The target is a rubrerythrin diiron-binding domain-containing protein from Eubacteriales, and the sequence used may be a single domain of it. Its binding site is a mostly helical surface where hydrophobic side chains lie among positively charged ones.

Target sequence: MSWSIVNFSGEEIIKLSLEMETSGKEFYEKALNYAEEIQLKEMLGYLALEEEKHLKEFKKLGERLTKEFEPNESYAGEYGDYLKSIVNNHVFNLNKVEDLVKGIKTDLDILRFALSFEKDSIMIFQEFENFVSSTGKEIIKELVNEEKGHIKKINALFLLI

Starting design, a 90-residue minibinder: MLEKIKNAFKNLNVNKEEFKDVFAEIREAYMEAIKEYKESGEYTKEIKKEVYLSFIETAINAVGDEDEAYLYINDQEDLYFEFIKLLQIR

Predicted complex (target, then binder):
Amino acid sequence: MSWSIVNFSGEEIIKLSLEMETSGKEFYEKALNYAEEIQLKEMLGYLALEEEKHLKEFKKLGERLTKEFEPNESYAGEYGDYLKSIVNNHVFNLNKVEDLVKGIKTDLDILRFALSFEKDSIMIFQEFENFVSSTGKEIIKELVNEEKGHIKKINALFLLI
Amino acid sequence: MLEKIKNAFKNLNVNKEEFKDVFAEIREAYMEAIKEYKESGEYTKEIKKEVYLSFIETAINAVGDEDEAYLYINDQEDLYFEFIKLLQIR
């Protein structure tokens, strides 16, 4: 089986990452209006700010795209199509944030959706790691570590609610 | 009783593929613990928190890595949230 090399570049990784972070920020901001527990409201505000920081970091990376994200010829275009399919079919689909928010009935629903967002982000960023230079890998590893920290914070709220 | 459960799952070095079955076993053990606490009248808010913390620690010890354990737990989202609802921590 041969993998197509076509059209999965560092620019596309940055674009998909920005879309994912934008969706996460939007979800956290909108879910805040549905949260009942004060500690959950505070966490949602914090997570929205964290997503905004990630947006700024990805925009900075776009300025150094060819130096930070070098295409690797061993990562074929069929794999890139796989990644686009993952992004399009996961909870990070921008057209579905409104629907997710309207489905919120309890604070537990918010926590469940938040964990899904953070898990999907980690999964996708770990796949993106395969497409980038060693410098890009380090940047993505740091983002993954931050998302893992978010998962721990979200789980800690089960002690309170 | 919680210490016995933790010791039963210690040092298994469970990988991602093995975790589904082990997590189901862990969940079942803690469901039985909750049942016993409820029947004895000891299922207080403090005990709910201890059960949750013990449950998480048991999963971490079974995997051998905290970050990976949390990711594996999240892969078992339905089982995890069914347990959280049973626990009634809130």
């Amino acid at each position: 089986m041969s993998w197509s090399i076509v059209n999965f570049s560092g620019e596309e990784i940055i674009k998909l990452s920005l879309e994912m972070e934008t969706s996460g920020k939007e979800f956290y901001e909108k879910a805040l209006n549905y949260a009942e527990e004060i500690q959950l409201k505070e966490m949602l505000g914090y997570l929205a700010l964290e997503e905004e920081k990630h947006l700024k970091e990805f925009k900075k990376l776009g300025e150094r795209l060819t130096k930070e994200f070098e295409p690797n010829e061993s990562y074929a275009g069929e794999y890139g199509d796989y990644l686009k399919s993952i992004v399009n079919n996961h909870v990070f689909n921008l057209n579905k944030v409104e629907d997710l928010v309207k489905g919120i009935k309890t604070d537990l629903d918010i926590l469940r959706f938040a964990l899904s967002f953070e898990k999907d982000s980690i999964m996708i960023f770990q796949e993106f790691e395969n497409f980038v230079s060693s410098t890009g890998k380090e940047i993505i590893k740091e983002l993954v570590n931050e998302e893992k920290g978010h998962i721990k914070k979200i789980n800690a709220l089960f002690l309170l609610i | 009783m919680l210490e016995k459960i933790k010791n039963a799952f210690k040092n298994l070095n469970v990988n991602k593929e093995e975790f589904k079955d082990v997590f189901a076993e862990i969940r079942e053990a803690y469901m039985e613990a909750i049942k016993e606490y409820k029947e004895s009248g000891e299922y207080t808010k403090e005990i709910k928190k201890e059960v949750y913390l013990s449950f998480i620690e048991t999963a971490i010890n079974a995997v051998g890595d905290e970050d990976e354990a949390y990711l594996y737990i999240n892969d078992q989202e339905d089982l995890y949230f069914e347990f959280i609802k049973l626990l009634q921590i809130r």

All structures and outcomes here come from computational prediction, and real binding may differ.

The site's hydrophobic residues include Leu108, Leu115, Ile122, Ile151, Phe158 and Leu159. Around them sit the polar Asn155 and the basic Arg112, Lys119, Lys148 and Lys152. The binder faces them with helices 3, 4 and 5. Mutations are always in the binder, and each variant is compared with the reference, the best design so far.

The variant p.Leu53Glu, in helix 3, gives a predicted loss. Leucine rests against target Leu159, whereas glutamate only grazes it, and the salt bridge from binder Asp78 to target Arg112 disappears. Weaker hydrophobic packing may contribute, although one substitution cannot show that this position needs a hydrophobic residue.

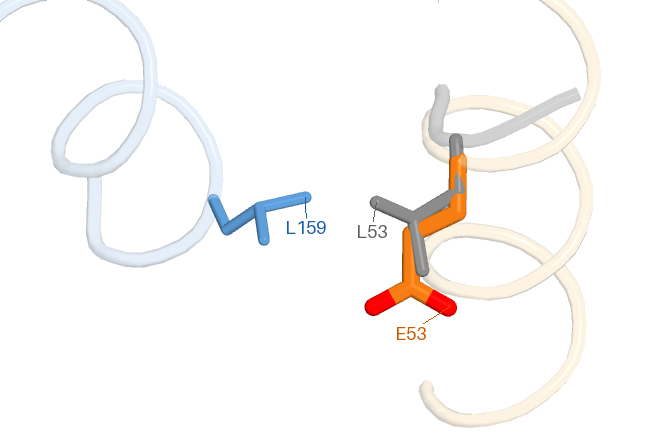
The site of p.Leu53Glu beside target Leu159, with the old side chain gray, the new one orange and target residues blue. Dashes in these pictures mark polar contacts in a single prediction; the text counts only contacts that most of the models share.

Together, p.Asp75Met and p.Ile89Val score above the reference. In helix 4, Asp75 hardly reaches target Lys119, but methionine lies against both Lys119 and Met123. A long, flexible, nonpolar side chain suits methionine and the hydrocarbon stem of lysine, which plausibly explains the gain, though neither mutation is tested alone. Loop residue 89 gives up its contact with target Leu159. Elsewhere, binder Glu68 gains a salt bridge to Lys148, while binder Glu77 loses one to Arg112. Both mutations are carried forward.

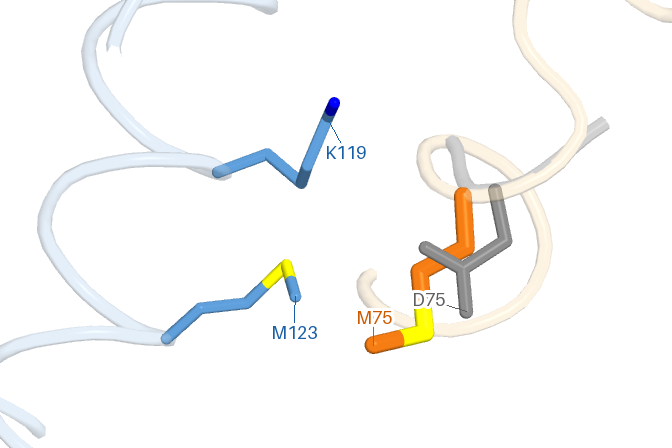
The site of p.Asp75Met, with target Lys119 and Met123.

With p.Tyr80Thr, in helix 5, the design scores below the reference. Tyrosine hydrogen-bonds to target Asn155 and packs against it and Phe158, while threonine makes no lasting contact. Both have a hydroxyl, so the likely difference is the ring, which supplies reach and a broad packing surface.

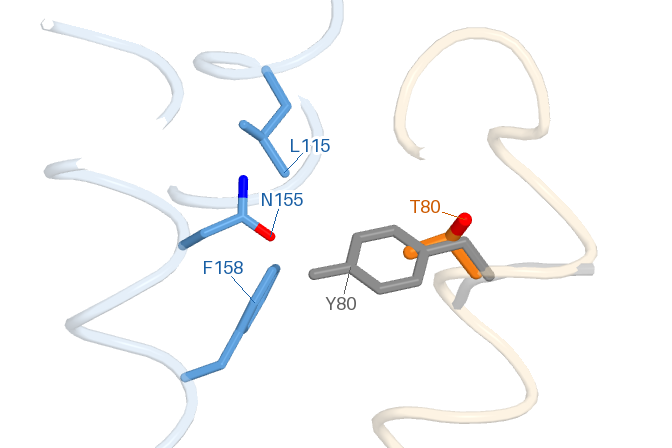
The site of p.Tyr80Thr, with target Leu115, Asn155 and Phe158.

Combining p.Leu71Ser with p.Arg90Phe brings a large predicted loss. The model cannot place this binder with confidence, so its new contacts are unknown. In the reference, Leu71 in helix 4 sits against target Ile122, and the terminal Arg90 has no stable partner. Replacing a hydrophobic contact with a small polar residue is the likelier cause, but the two effects cannot be separated.

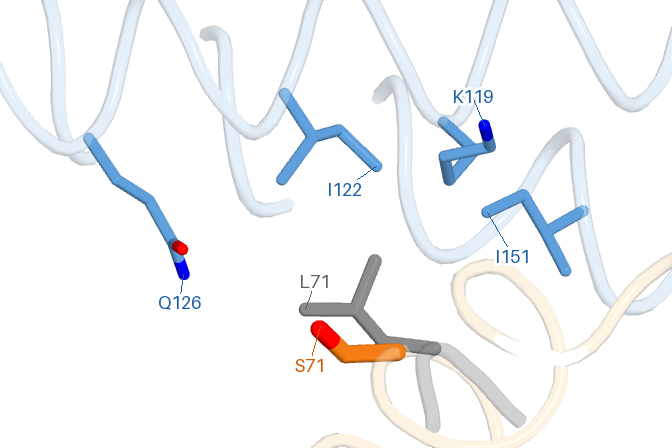
The site of p.Leu71Ser, overlaid on the reference pose, with target Lys119, Ile122, Gln126 and Ile151.

The pair p.Tyr80Thr and p.Phe81Tyr falls far below the reference. No reliable binding arrangement emerges. Phe81, in helix 5, ordinarily fits among target Leu108, Arg112, Leu115 and Phe158. Because p.Tyr80Thr alone costs less, the extra hydroxyl at 81 appears to add to the damage, perhaps because a polar group is awkward in these largely nonpolar surroundings.

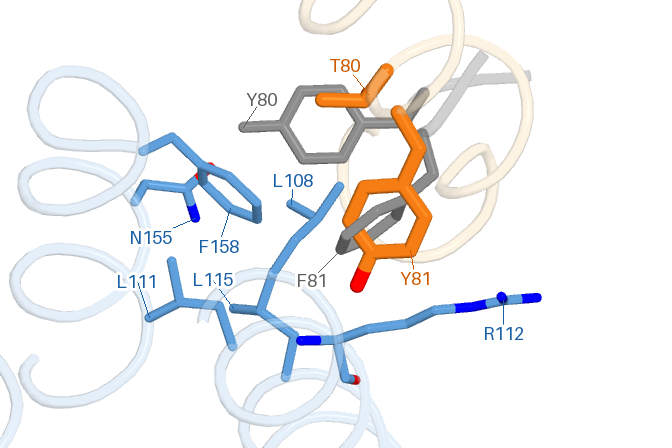
The sites of p.Phe81Tyr and p.Tyr80Thr, with target Leu108, Leu111, Arg112, Leu115, Asn155 and Phe158.

A variant carrying p.Leu53Asp and p.Asn74Ala yields a predicted gain. Alanine in helix 4 keeps asparagine's contacts with target Leu115 and Lys119, and binder Tyr80 now also reaches Leu115. Alanine favors helices and puts no polar amide against the leucine, which may help. Asp53 only brushes target Leu159, and binder Tyr52 loses contact with Phe158. Evidently, close packing at 53 can be given up in this combination, although the credit cannot be divided. Both mutations join the reference.

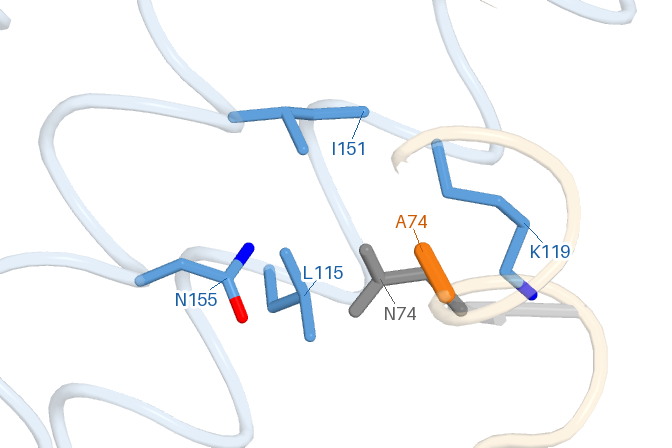
The site of p.Asn74Ala, with target Leu115, Lys119, Ile151 and Asn155.

Introducing p.Tyr70Phe and p.Ala74Ile, both in helix 4, produces a large predicted loss. Phenylalanine retains tyrosine's packing on target Ile151, Lys152 and Asn155, and isoleucine adds Ile151 to the partners of alanine. However, binder Tyr52 loses its hydrogen bond to Asn155, Leu71 leaves Lys119, and Tyr80 leaves Leu115. The branched isoleucine may wedge its neighbors away from the target, though the missing hydroxyl at 70 could also matter. A new contact can come at the expense of existing ones.

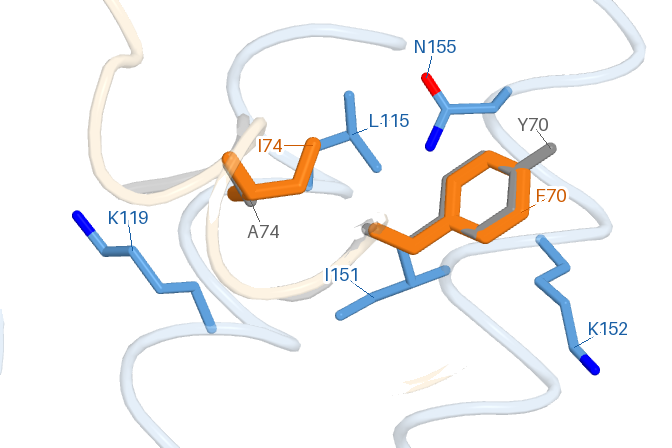
The sites of p.Ala74Ile and p.Tyr70Phe, with target Leu115, Lys119, Ile151, Lys152 and Asn155.

On its own, p.Phe81Val scores below the reference. Valine still touches target Arg112 but no longer reaches Leu108, Leu115 or Phe158. Binder Glu77 switches its salt bridge from Lys119 to Arg112, and the Tyr52 hydrogen bond is lost. Hydrophobic character alone seems insufficient at 81, where the side chain must also span the patch.

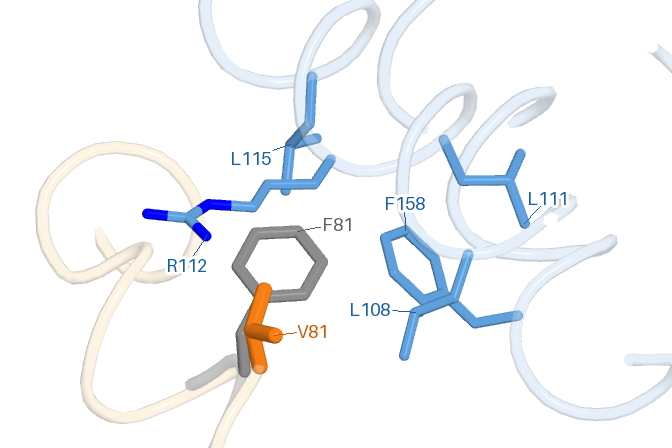
The site of p.Phe81Val, with target Leu108, Leu111, Arg112, Leu115 and Phe158.

A large predicted loss follows p.Asp67Pro with p.Leu71Ile. The binder's placement becomes uncertain. In the reference, Asp67 packs against target Lys148 and forms a salt bridge with Lys152, while Leu71 contacts Lys119 and Ile122. Proline removes the charge and can distort helix 4, and isoleucine branches closer to the backbone than leucine does. Either could upset the fit.

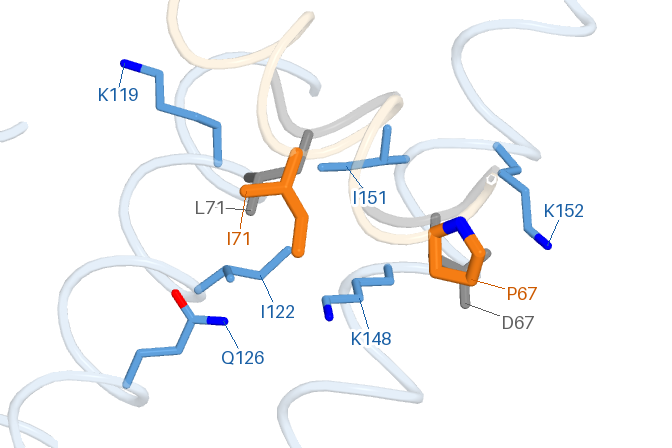
The sites of p.Leu71Ile and p.Asp67Pro, overlaid on the reference pose, with target Lys119, Ile122, Gln126, Lys148, Ile151 and Lys152.

The mutations p.Tyr70Trp and p.Phe81Tyr put the design far below the reference. Tryptophan stays on target Lys152 and Asn155 but loses Ile151. Tyr81 gains a hydrogen bond to the backbone of target Arg112 and loses Leu108, and the Tyr52 hydrogen bond and the Glu77 salt bridge to Lys119 also go. Both rings remain aromatic, so the result suggests that exact shape matters, and that a new hydrogen bond need not repay disturbed packing.

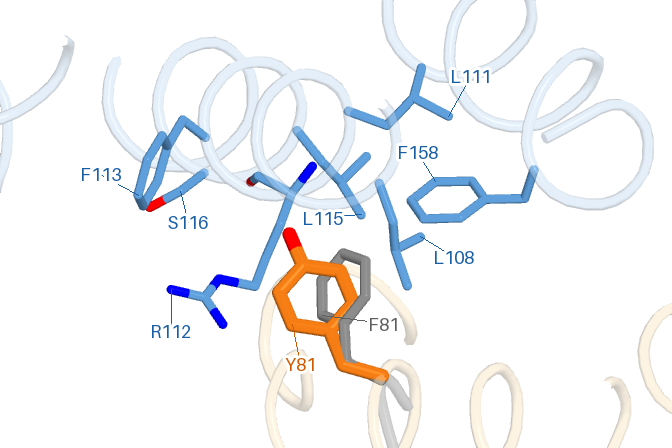
The site of p.Phe81Tyr, with target Leu108, Leu111, Arg112, Phe113, Leu115, Ser116 and Phe158.

For p.Lys49Gln with p.Asp67Thr, the prediction is a large loss. Residue 49, in helix 3, only skims target Leu159 in either form. Threonine at 67 keeps the contact with target Lys148 but cannot form a salt bridge to Lys152. Binder Tyr52 also loses its hydrogen bond, and Phe81 leaves Leu108. The missing negative charge is a reasonable suspect, consistent with the proline variant, though neither isolates position 67.

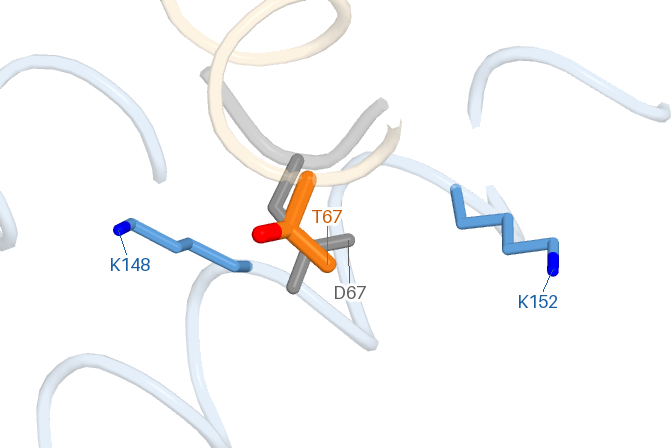
The site of p.Asp67Thr, with target Lys148 and Lys152.

The single mutation p.Ser54Ala, in helix 3, scores above the reference. Neither residue holds a contact with the target. Binder Glu77 even loses a hydrogen bond to Ser116, and Asp78 a salt bridge to Arg112, so the contacts do not explain the gain. Alanine may stabilize the binder's own helix. This variant becomes the reference.

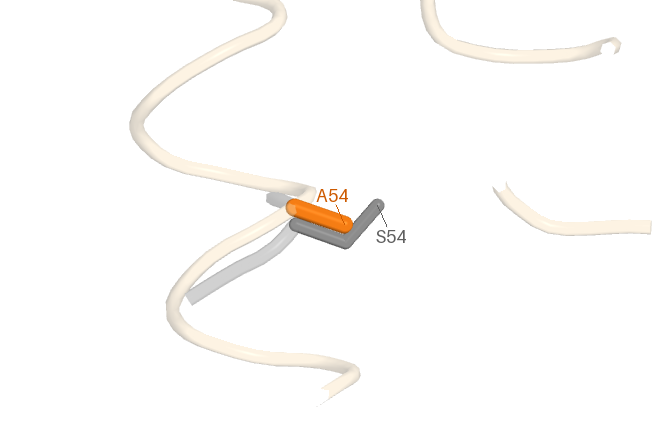
The site of p.Ser54Ala, with no target residue near enough to be drawn.

Pairing p.Tyr70Trp with p.Tyr80Asn leads to a large predicted loss. Tryptophan again misses target Ile151, and binder Glu66 loses its packing and salt bridge with Lys152. Asn80 keeps none of tyrosine's contacts with target Leu115, Asn155 and Phe158. As with threonine, a polar group on a short side chain seems unable to stand in for the ring, although the bulkier residue at 70 may share the blame.

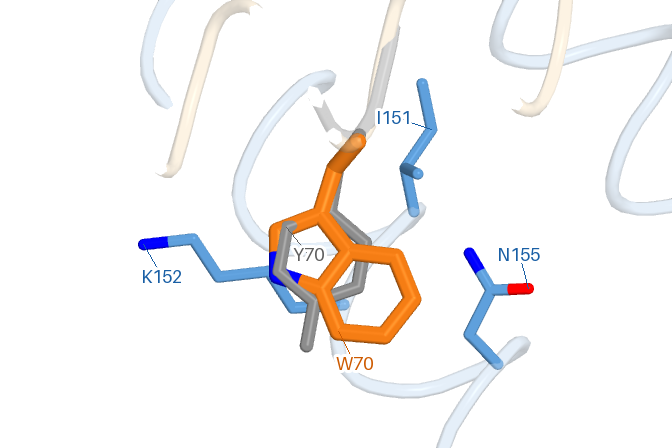
The site of p.Tyr70Trp, with target Ile151, Lys152 and Asn155.

The variant with p.Tyr80Asn and p.Phe81Ile scores far below the reference. Asn80 again has no steady partner, and Ile81 touches only target Arg112, as valine does. Neither residue now covers Leu115 or Phe158, and binder Glu77 loses its salt bridge to Lys119. Removing both rings probably strips helix 5 of its main hydrophobic hold.

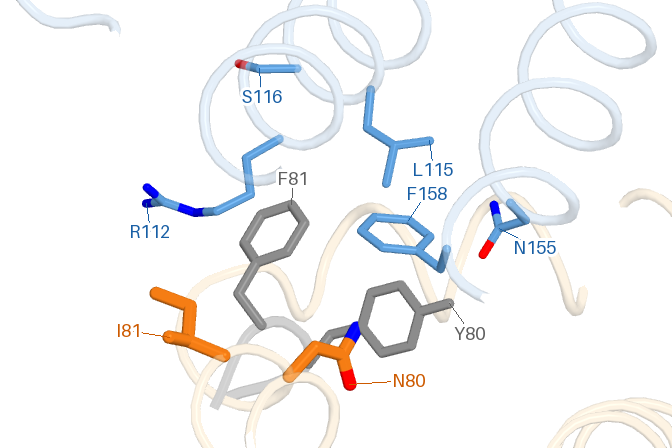
The sites of p.Phe81Ile and p.Tyr80Asn, with target Arg112, Leu115, Ser116, Asn155 and Phe158.

Making p.Asp53Lys and p.Gln76His together gives a predicted loss. Residue 53 remains at the fringe of target Leu159, and residue 76, in helix 4, has no persistent target contact before or after. The Tyr52 hydrogen bond and the Glu77 salt bridge to Lys119 vanish, but the mutated residues' own contacts offer no explanation. With glutamate also scoring lower at 53, no simple charge rule fits this position.

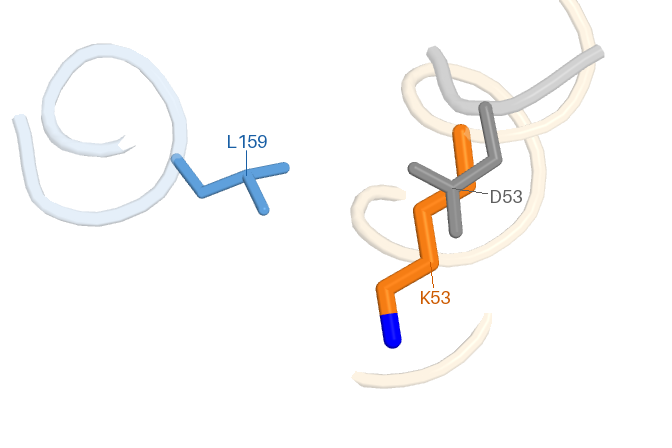
The site of p.Asp53Lys, with target Leu159.

With p.Tyr52Ile and p.Met75Asp, the design drops far below the reference. Isoleucine in helix 3 still packs against target Leu159 but cannot hydrogen-bond to Asn155. Aspartate at 75 loses Met123 and scarcely meets Lys119. Binder Glu66, Glu68 and Glu77 also lose their salt bridges to target lysines. The result agrees with the earlier gain involving methionine, though the loss of tyrosine may matter as much.

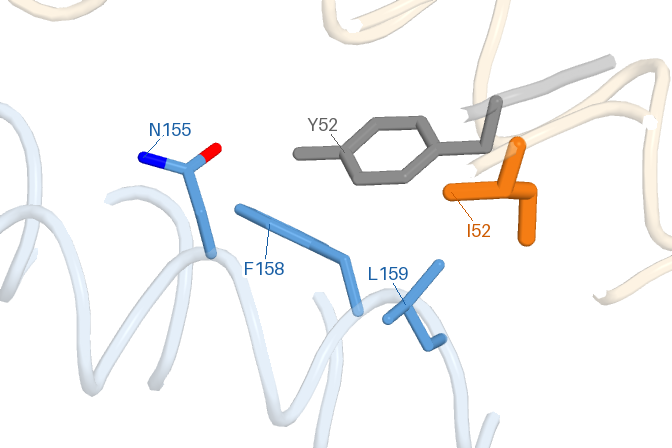
The site of p.Tyr52Ile, with target Asn155, Phe158 and Leu159.

The best design overall carries p.Leu53Asp, p.Ser54Ala, p.Asn74Ala, p.Asp75Met and p.Ile89Val. It scores far above the starting design, and its interface is predicted with confidence.

Final sequence: MLEKIKNAFKNLNVNKEEFKDVFAEIREAYMEAIKEYKESGEYTKEIKKEVYDAFIETAINAVGDEDEAYLYIAMQEDLYFEFIKLLQVR

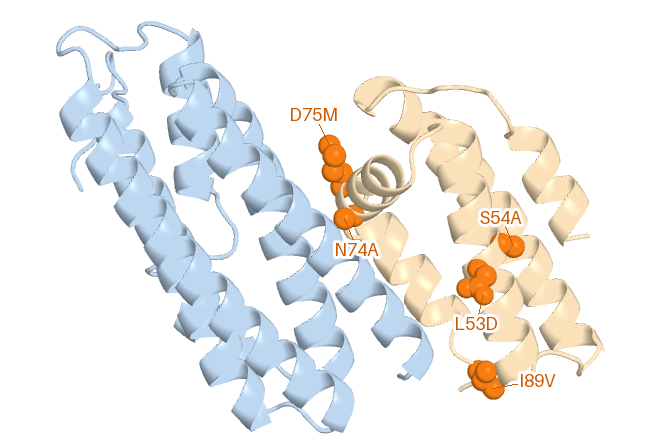
The whole final complex, with the target pale blue, the binder pale orange and side chains that differ from the start shown as orange spheres.

The predictions favor a binder with an aromatic core. The clearest evidence is for tyrosine at 80, which packs against target Leu115 and Phe158 while hydrogen-bonding to Asn155, and phenylalanine at 81, which spans Arg112, Leu115 and Phe158. Paired mutations give less direct support to Tyr52, at target Asn155 and Leu159, and Tyr70, against Ile151, Lys152 and Asn155.

Along helix 4, the favored pattern is leucine at 71 against target Ile122, a small alanine at 74 beside Leu115, and methionine at 75 across Lys119 and Met123. Acidic binder residues border this core, with Glu66 and Asp67 meeting Lys152, Glu68 meeting Lys148, and Glu77 meeting Lys119. Away from the target, alanine is preferred to serine at 54.

The predictions argue against short side chains at 80 or 81. With the caution due to paired mutations, they also disfavor an added hydroxyl at 81, extra bulk at 70 or 74, serine or isoleucine at 71, and removal of the negative charge at 67.